# Fitting a helical minibinder to glutamyl-tRNA amidotransferase

The target is a glutamyl-tRNA amidotransferase from Candidatus Glassbacteria, possibly just one domain of the protein.

Target sequence: MSLEERVLEDLKNAMKARDELSTAVLRMLKSQLLLKKTEKDGSKELSDETVQQVFASYAKKIAEAIEQFKAGKREDLVSRHEAELKVIQRYLPEAAGEAEIKAVIEEVIQQTGASGPADMGKVMGQVMGRLKGRADGKLLNQIVRQRLAGN

Starting binder, 63 residues: MSSGYSKSELIRELREAIKKVERYAKEVEKLEKENPGNPFFRALRSAFIEFEFYLFRLLAELI

Predicted starting complex, target first:
């Protein structure tokens, strides 16, 4: 079952269960896929990779809003959007844990022979390729830069 | 004059409205950075972000 088909099936089940939160979020995800289909090539079917990219982009927008609402002390909006984010995360690859991130960074540094800040681009390119969006690029940059500066 | 909105014209207008609201939130963010410690700009930015999500929900019901 494709990711798009899973989202559509889950939407039907959420409507039957009268799960208003899941229904609203899944209807939103469906709409984002429909808009994606009409943009360029008119593809009738979206790859799972494309579907994940669309969902990841929307999840990023929600995560940024959550941070803004926290800063404004709008806990009602924070709670609502955190619940929405959980629904979307069912369809995204699981985020890499700190231990996995550090292990990938160490492996890349050893394989490339990286020793200082001049090697930053080489290391970042390989780390991001291995993690494939399962980690925040800003966080990775910060960790890699600190690690390379410590040499 | 009748505005006579087709479904596809309404979808296009909602998408444009979403883009405008997102741009306004970014402009308010600049004002917030230029006026640190002024909670009005943070509240205004939050209002635009909330409105953007409301417009997204309306768009999803239409399509």
């Amino acid at each position: 079952m494709s990711l798009e088909e899973r989202v559509l099936e889950d939407l039907k089940n959420a409507m039957k269960a009268r799960d208003e939160l899941s229904t609203a979020v899944l209807r939103m995800l469906k709409s984002q896929l429909l808009l994606k289909k009409t943009e360029k090539d008119g593809s009738k079917e979206l790859s799972d990779e494309t579907v994940q990219q669309v969902f990841a982009s929307y999840a990023k927008k929600i995560a940024e809003a959550i941070e803004q609402f926290k800063a404004g002390k709008r806990e009602d909006l924070v709670s609502r959007h955190e619940a929405e984010l959980k629904v979307i995360q069912r369809y995204l690859p699981e985020a890499a844990g700190e231990a996995e991130i550090k292990a990938v960074i160490e492996e890349v540094i050893q394989q490339t022979g990286a020793s200082g800040p001049a090697d930053m681009g080489k290391v970042m390119g390989q780390v991001m390729g291995r993690l494939k969006g399962r980690a925040d690029g800003k966080l990775l940059n910060q960790i890699v830069r600190q690690r390379l500066a410590g040499n | 004059m009748s505005s006579g909105y087709s479904k596809s014209e309404l979808i296009r207008e909602l998408r444009e409205a979403i883009k405008k609201v997102e741009r306004y939130a970014k402009e308010v963010e600049k004002l917030e950075k230029e006026n640190p410690g002024n909670p009005f700009f943070r509240a205004l930015r939050s209002a635009f972000i909330e409105f953007e999500f409301y417009l997204f929900r309306l768009l999803a019901e239409l399509i």

The site is almost entirely helical. At one end, target M28, L34 and L35 offer a nonpolar patch. Target Y58, K61, I62, A65 and H81 form the middle, and target Q68, F69, A71, G72, L77 and the loop residue R74 form the other end. The binder meets this surface mainly with its second helix.

Every structure and binding effect described here comes from computation, not experiment. Each candidate makes one or more swaps in the parent sequence, the best binder so far. Residues belong to the binder unless marked as the target's.

## Around target F69 and the salt bridges

What happens with S46->A, E50->L and E61->V? On the second helix, S46 hydrogen-bonds to target Q68 and touches target F69, E50 forms a salt bridge with target R74 beside target L77, and E61 grazes target R27.

Prediction: The candidate is expected to bind much more weakly, and it cannot be placed reliably on the target. Losing the E50 salt bridge is a plausible cause, though the three swaps cannot be separated.

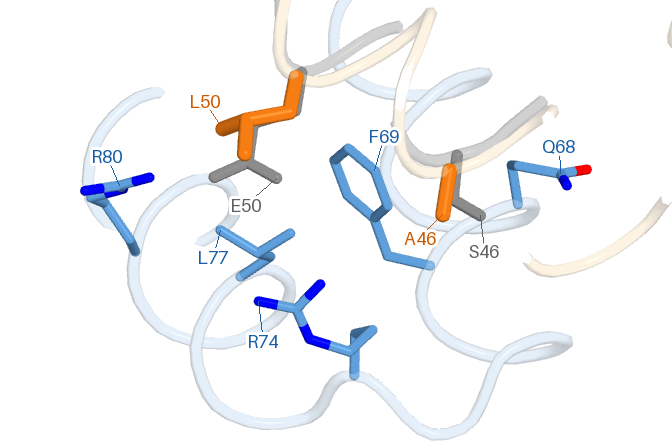
E50->L and S46->A overlaid on the parent's pose near target Q68, F69 and R74, with old side chains gray, new ones orange and target residues blue. The close-ups each come from a single predicted structure, whose polar contacts are dashed; the description keeps to bonds found in a majority of the models.

How do E22->Y and E32->Q fare on the first helix? E22 forms a salt bridge with target K61, while E32 only brushes target Q68.

Prediction: The pair is predicted to be neutral, and the parent sequence stays. Both new residues make only faint contact. Elsewhere, E50 trades its salt bridge for a hydrogen bond to target H81, which may offset some of the loss.

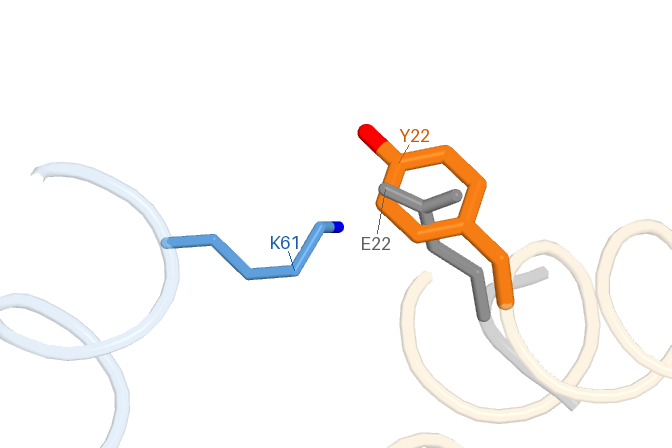
E22->Y beside target K61.

What does S46->V do alone? The serine lies against target F69 and hydrogen-bonds to target Q68.

Prediction: This candidate is predicted to bind more tightly and becomes the parent sequence. Valine gives up the hydrogen bond but stays against target F69. Its nonpolar branches probably suit the aromatic ring better than a hydroxyl does.

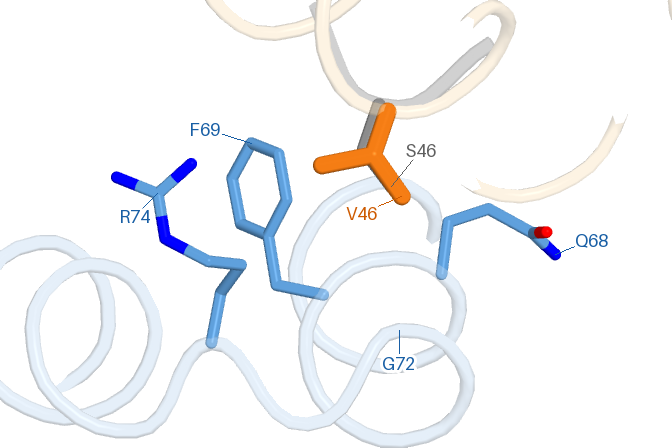
S46->V near target Q68 and F69.

What follows from E22->N, E50->Q and I63->L? The glutamates pair with target K61 and R74 respectively, and the terminal I63 rests on target L34 and L35.

Prediction: The set is predicted to be strongly deleterious, leaving the binding mode uncertain. Amides can hydrogen-bond but carry no charge, so removing both salt bridges is the likely problem.

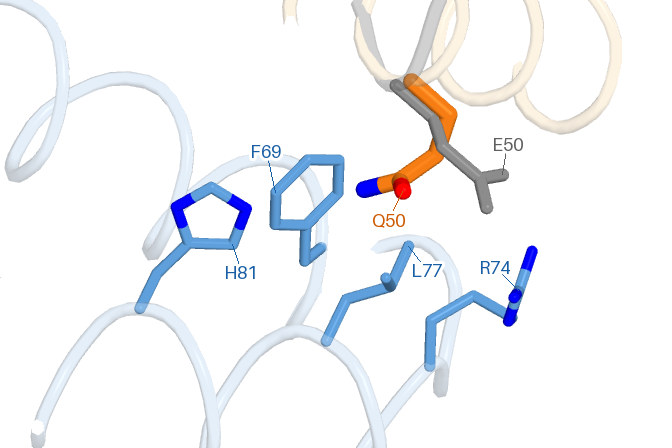
E50->Q overlaid on the parent's pose near target R74, L77 and H81.

## The central face and the rim at target A71

What about F53->L with A60->F? F53 sits among target Y58, K61, I62, A65 and H81, and the small A60 lies against target M28.

Prediction: The candidate comes out far behind in the prediction, with no dependable placement. Leucine may underfill the central space, phenylalanine may crowd target M28, or both.

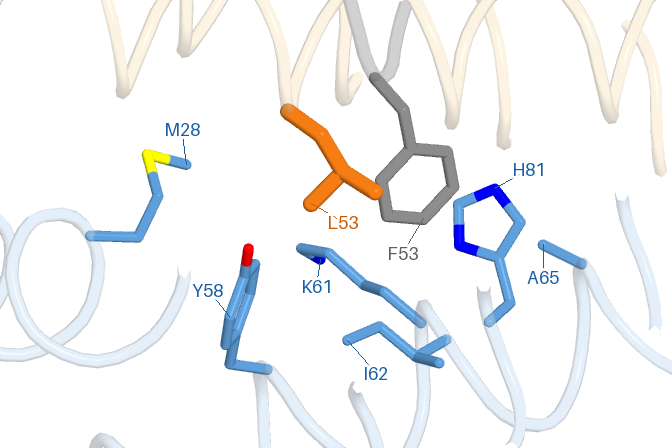
F53->L among target Y58, K61, I62, A65 and H81.

How does the binder respond to R42->Q and R45->L? R42 lies over target A71 and G72, hydrogen-bonding to the backbone of the former, and R45 hydrogen-bonds to target Q68.

Prediction: The swaps are predicted to be tolerated, with no gain, and are not kept. Q42 just reaches target A71, and L45 leans on target Q68 without a hydrogen bond. Neither arginine appears essential.

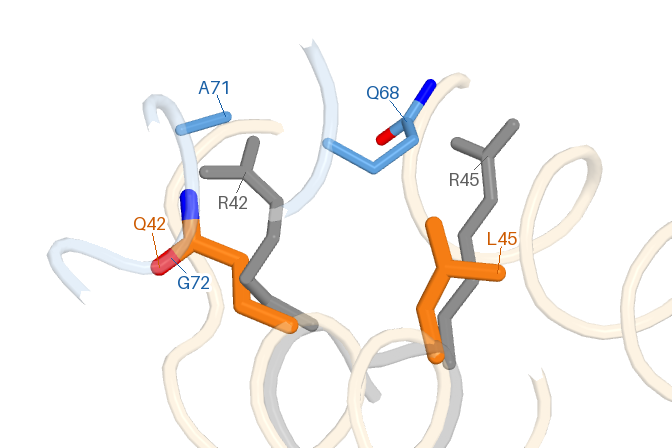
R42->Q and R45->L by target Q68, A71 and G72.

What comes of V46->S and F56->P? V46 touches target F69, and F56 lies against target M28 and K61.

Prediction: Binding is predicted to be much weaker, and no trustworthy pose emerges. Serine undoes the earlier gain, while proline removes a large side chain and, lacking a backbone NH, probably disturbs the second helix.

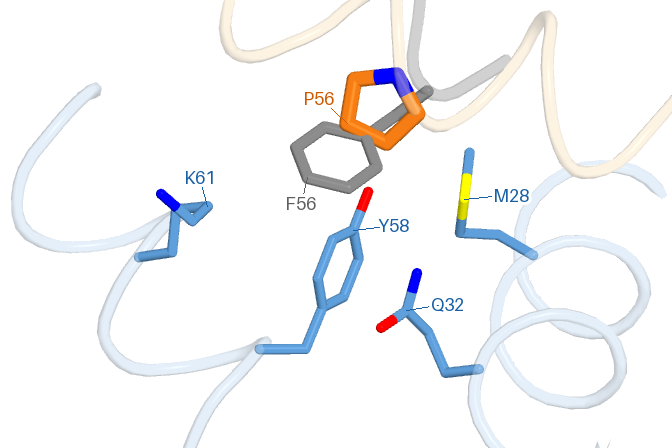
F56->P overlaid on the parent's pose near target M28, Y58 and K61.

Where do E22->A, R42->S and E50->S lead? The glutamates bridge to target K61 and R74, and R42 covers target A71 and G72.

Prediction: Together they are predicted to be severely damaging, and the binder's position is unresolved. This is the second candidate to lose both negative charges and fall far back, which suggests that the pairings matter.

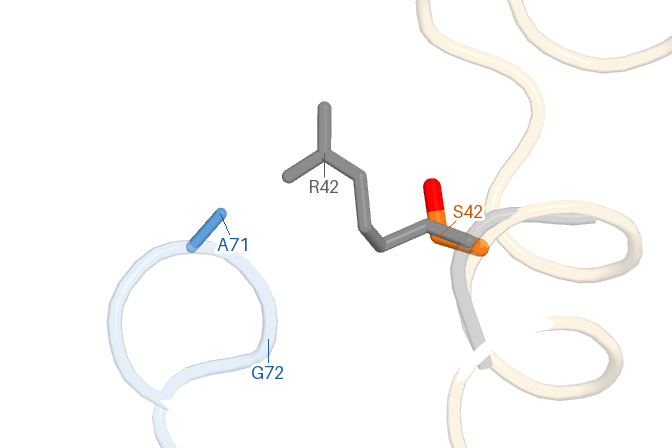
R42->S overlaid on the parent's pose by target A71 and G72.

What if E22->Y is combined with R42->I? E22 pairs with target K61, and R42 hydrogen-bonds to the backbone of target A71.

Prediction: The candidate is predicted to bind more weakly. Y22 and I42 only skim their target neighbours. Each position tolerates a swap in an earlier candidate, so perhaps two small losses add up, or isoleucine suits this rim less than glutamine does.

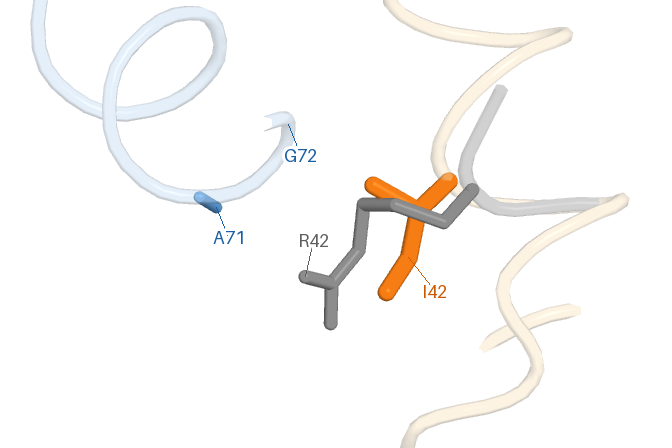
R42->I next to target A71 and G72.

## From target L35 to K61

What is the effect of I49->L and I63->V? I49 contacts target A65, Q68 and F69, and I63 contacts target L34 and L35.

Prediction: The pair is predicted to be beneficial, and both swaps enter the parent sequence. L49 keeps target Q68 and F69, while V63 keeps both leucines and adds target S31. Both positions stay nonpolar, so better shape fit is a likely reason, though either swap could be responsible.

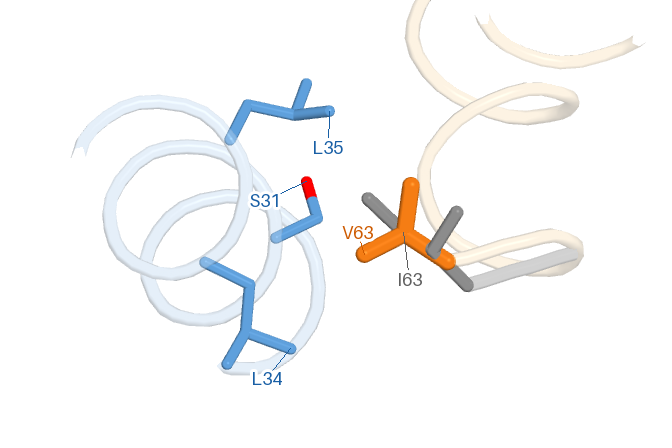
I63->V beside target S31, L34 and L35.

How do E32->A and V63->L compare with this parent? E32 has no lasting contact with the target, and V63 meets target S31, L34 and L35.

Prediction: This candidate comes out behind in the prediction. L63 loses target L34 and R45 loses its hydrogen bond to target Q68, although L49 gains target A65. These small shifts do not clearly explain the decline.

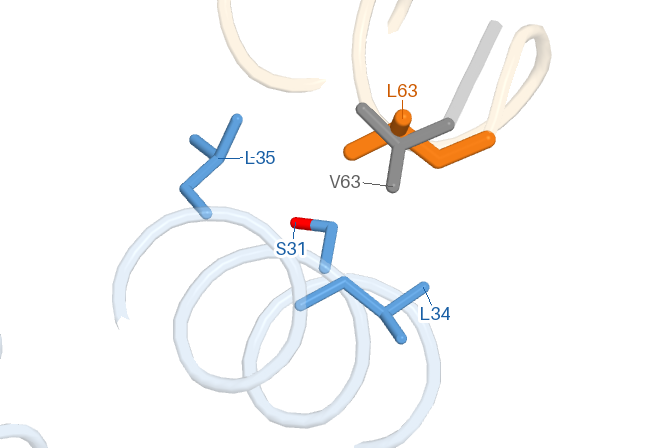
V63->L near target S31, L34 and L35.

What do E16->K, E52->M and F56->M bring? E16 makes no steady contact, E52 forms a salt bridge with target K61, and F56 touches target M28, Y58 and K61.

Prediction: The trio is predicted to be advantageous and is carried forward. M52 lies along target K61, and M56 keeps the ring's three partners. F53 gains target F69 as V63 loses target L35. Flexible methionines may fit well around the lysine's hydrocarbon stem, with E22 still available for its charge, but no single swap can be credited.

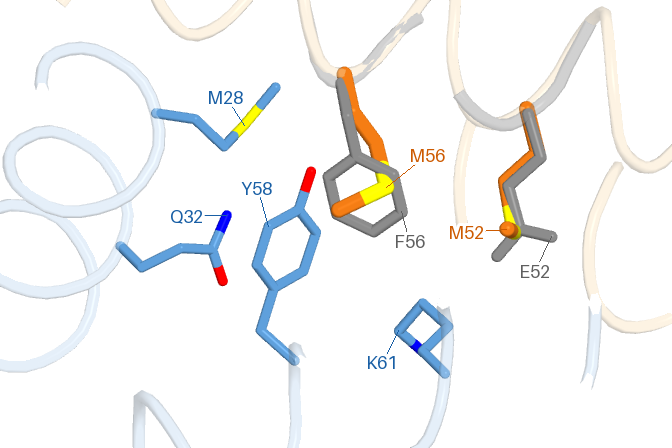
F56->M and E52->M near target M28, Y58 and K61.

What happens under R42->V, F53->S and M56->A? R42 covers target A71 and G72, F53 touches target K61, I62, A65, F69 and H81, and M56 meets target M28, Y58 and K61.

Prediction: The candidate is predicted to bind far more weakly, without a credible docked position. Shrinking two large central side chains probably hollows out the nonpolar core of the interface.

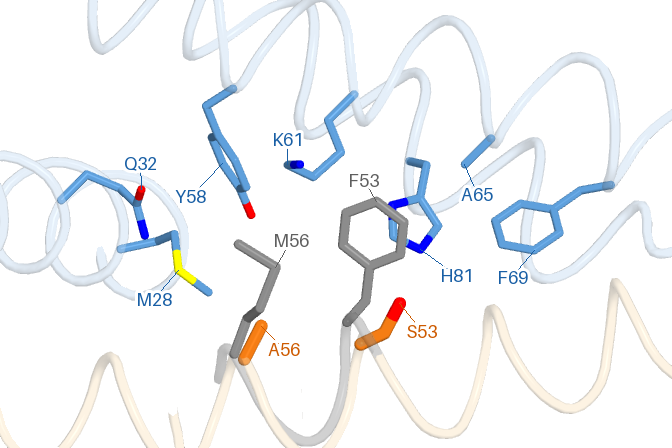
F53->S and M56->A overlaid on the parent's pose near target M28, Y58, K61 and A65.

## Target Q68 and the patch around M28

How do E32->A and R45->T play out? E32 still has no regular partner on the target, while R45 lies against target Q68 and hydrogen-bonds to it.

Prediction: The candidate comes out ahead in the prediction and becomes the parent sequence. T45 still touches target Q68, and E29 on the first helix now supplies a hydrogen bond to it. R57 also no longer sits near the like charge of target R80. The shorter threonine may make room for E29, though E32->A could contribute too.

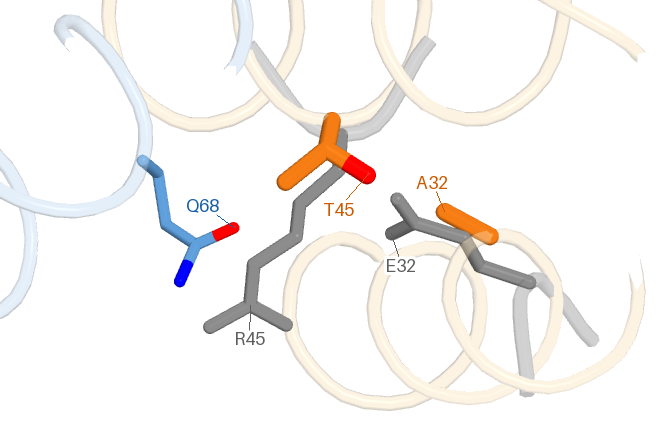
R45->T and E32->A with target Q68.

What about E29->K with V63->L? E29 hydrogen-bonds to target Q68, and V63 rests on target L34 and L35.

Prediction: The combination is predicted to be neutral and is not adopted. K29 touches target Q68 without the bond, R42 moves its hydrogen bond from target Q68 to the backbone of target A71, and L63 trades target L34 for target S31. The polar contacts at this rim seem adaptable.

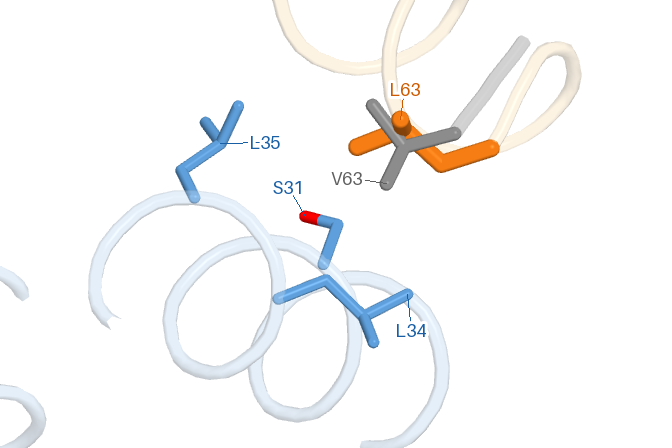
V63->L alongside target S31, L34 and L35.

What results from L49->M and A60->H? L49 contacts target A65, Q68 and F69, and A60 contacts target M28.

Prediction: These swaps are predicted to be strongly deleterious. M49 keeps the same partners, and H60 even adds target S31 and a hydrogen bond to target Q32. However, M56 and R57 both lose target M28. A bulky residue at 60 may prop the helix away, which would also fit the earlier result with A60->F.

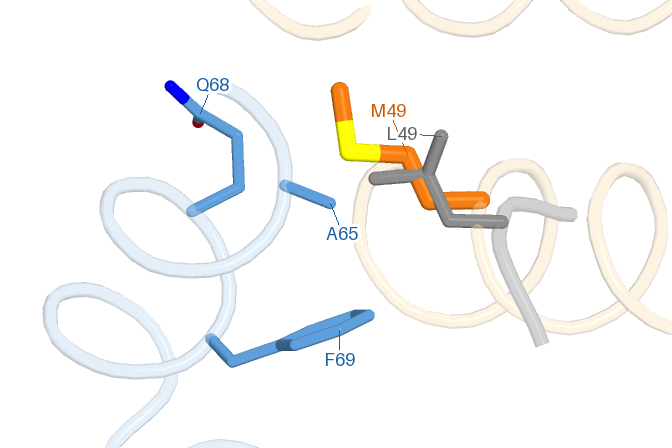
L49->M against target A65, Q68 and F69.

How does a candidate with R42->Q, L49->I and M56->P do? R42 hydrogen-bonds to target Q68 and covers target A71 and G72, L49 touches target A65, Q68 and F69, and M56 meets target M28, Y58 and K61.

Prediction: It falls far behind in the prediction. I49 keeps its neighbours and Q42 makes only light contact, but P56 now meets target S31 and L35. E50 loses its salt bridge, M52 leaves target K61, and I11 reaches target L34 and T38. Proline probably distorts the helix and shifts the binder.

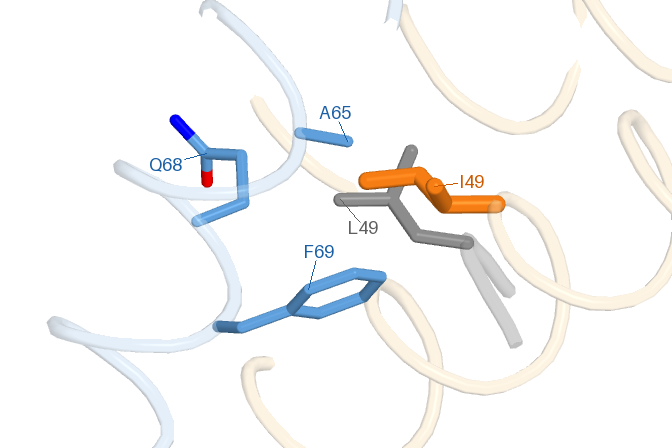
L49->I against target A65, Q68 and F69.

## The binder's tail and nearby surface

What do E61->D and V63->L change? E61 has no consistent contact with the target, and V63 sits on target L34 and L35.

Prediction: Binding is predicted to be about the same, so the parent sequence stands. D61 stays out of the interface, and L63 keeps both leucines while adding target S31. The chain end apparently has room for either side chain.

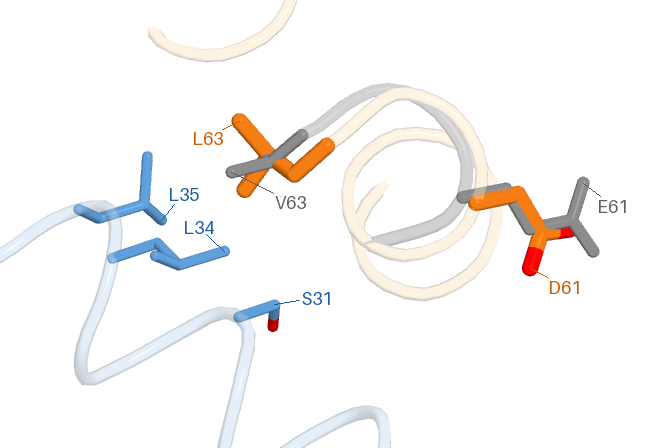
V63->L and E61->D near target S31, L34 and L35.

And how does K19->A fare with V63->L? K19, on the first helix, has no stable target partner, and V63 touches target L34 and L35.

Prediction: The candidate comes out level in the prediction and is not kept. A19 gains no steady contact, and L63 again meets target S31, L34 and L35. An extra contact at the tail seems to add little.

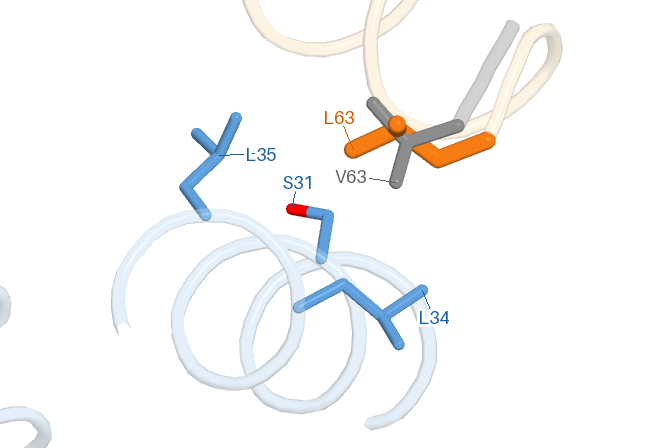
V63->L with target S31, L34 and L35.

## What this target wants

The best design carries E16->K, E32->A, R45->T, S46->V, I49->L, E52->M, F56->M and I63->V. It is predicted to bind much more tightly than the start, with a confidently modelled interface.

Final sequence: MSSGYSKSELIRELRKAIKKVERYAKEVEKLAKENPGNPFFRALTVAFLEFMFYLMRLLAELV

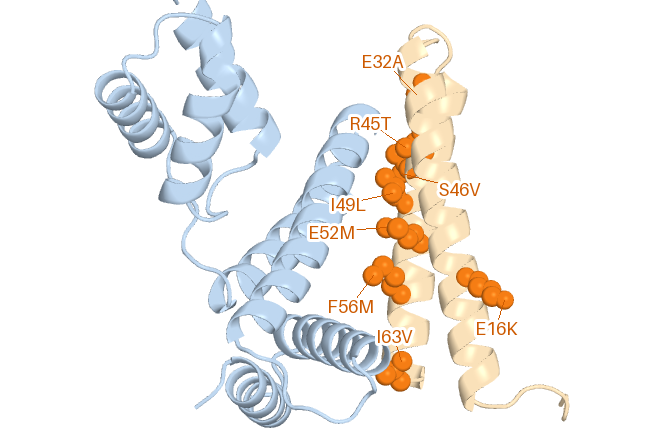
The final complex, with the target pale blue, the binder pale orange and side chains that differ from the start as orange spheres.

The predictions favor an unbroken second helix with a largely nonpolar face. At its centre are an aromatic F53 against target I62, A65 and H81, and methionines at 52 and 56 along target K61. Valine at 46, the only swap tested alone, joins L49 on target F69. A small A60 suits target M28, and an aliphatic residue at 63 covers target L34 and L35, with leucine offering no advantage over valine.

Around that face, the predictions favor keeping E50 opposite target R74 and, less strictly, E22 opposite target K61. Positions 29, 42 and 45 near target Q68 are more forgiving. The changes to avoid, each seen only alongside other swaps, are removing the charge at 50, shrinking 53, enlarging 60 and putting proline at 56.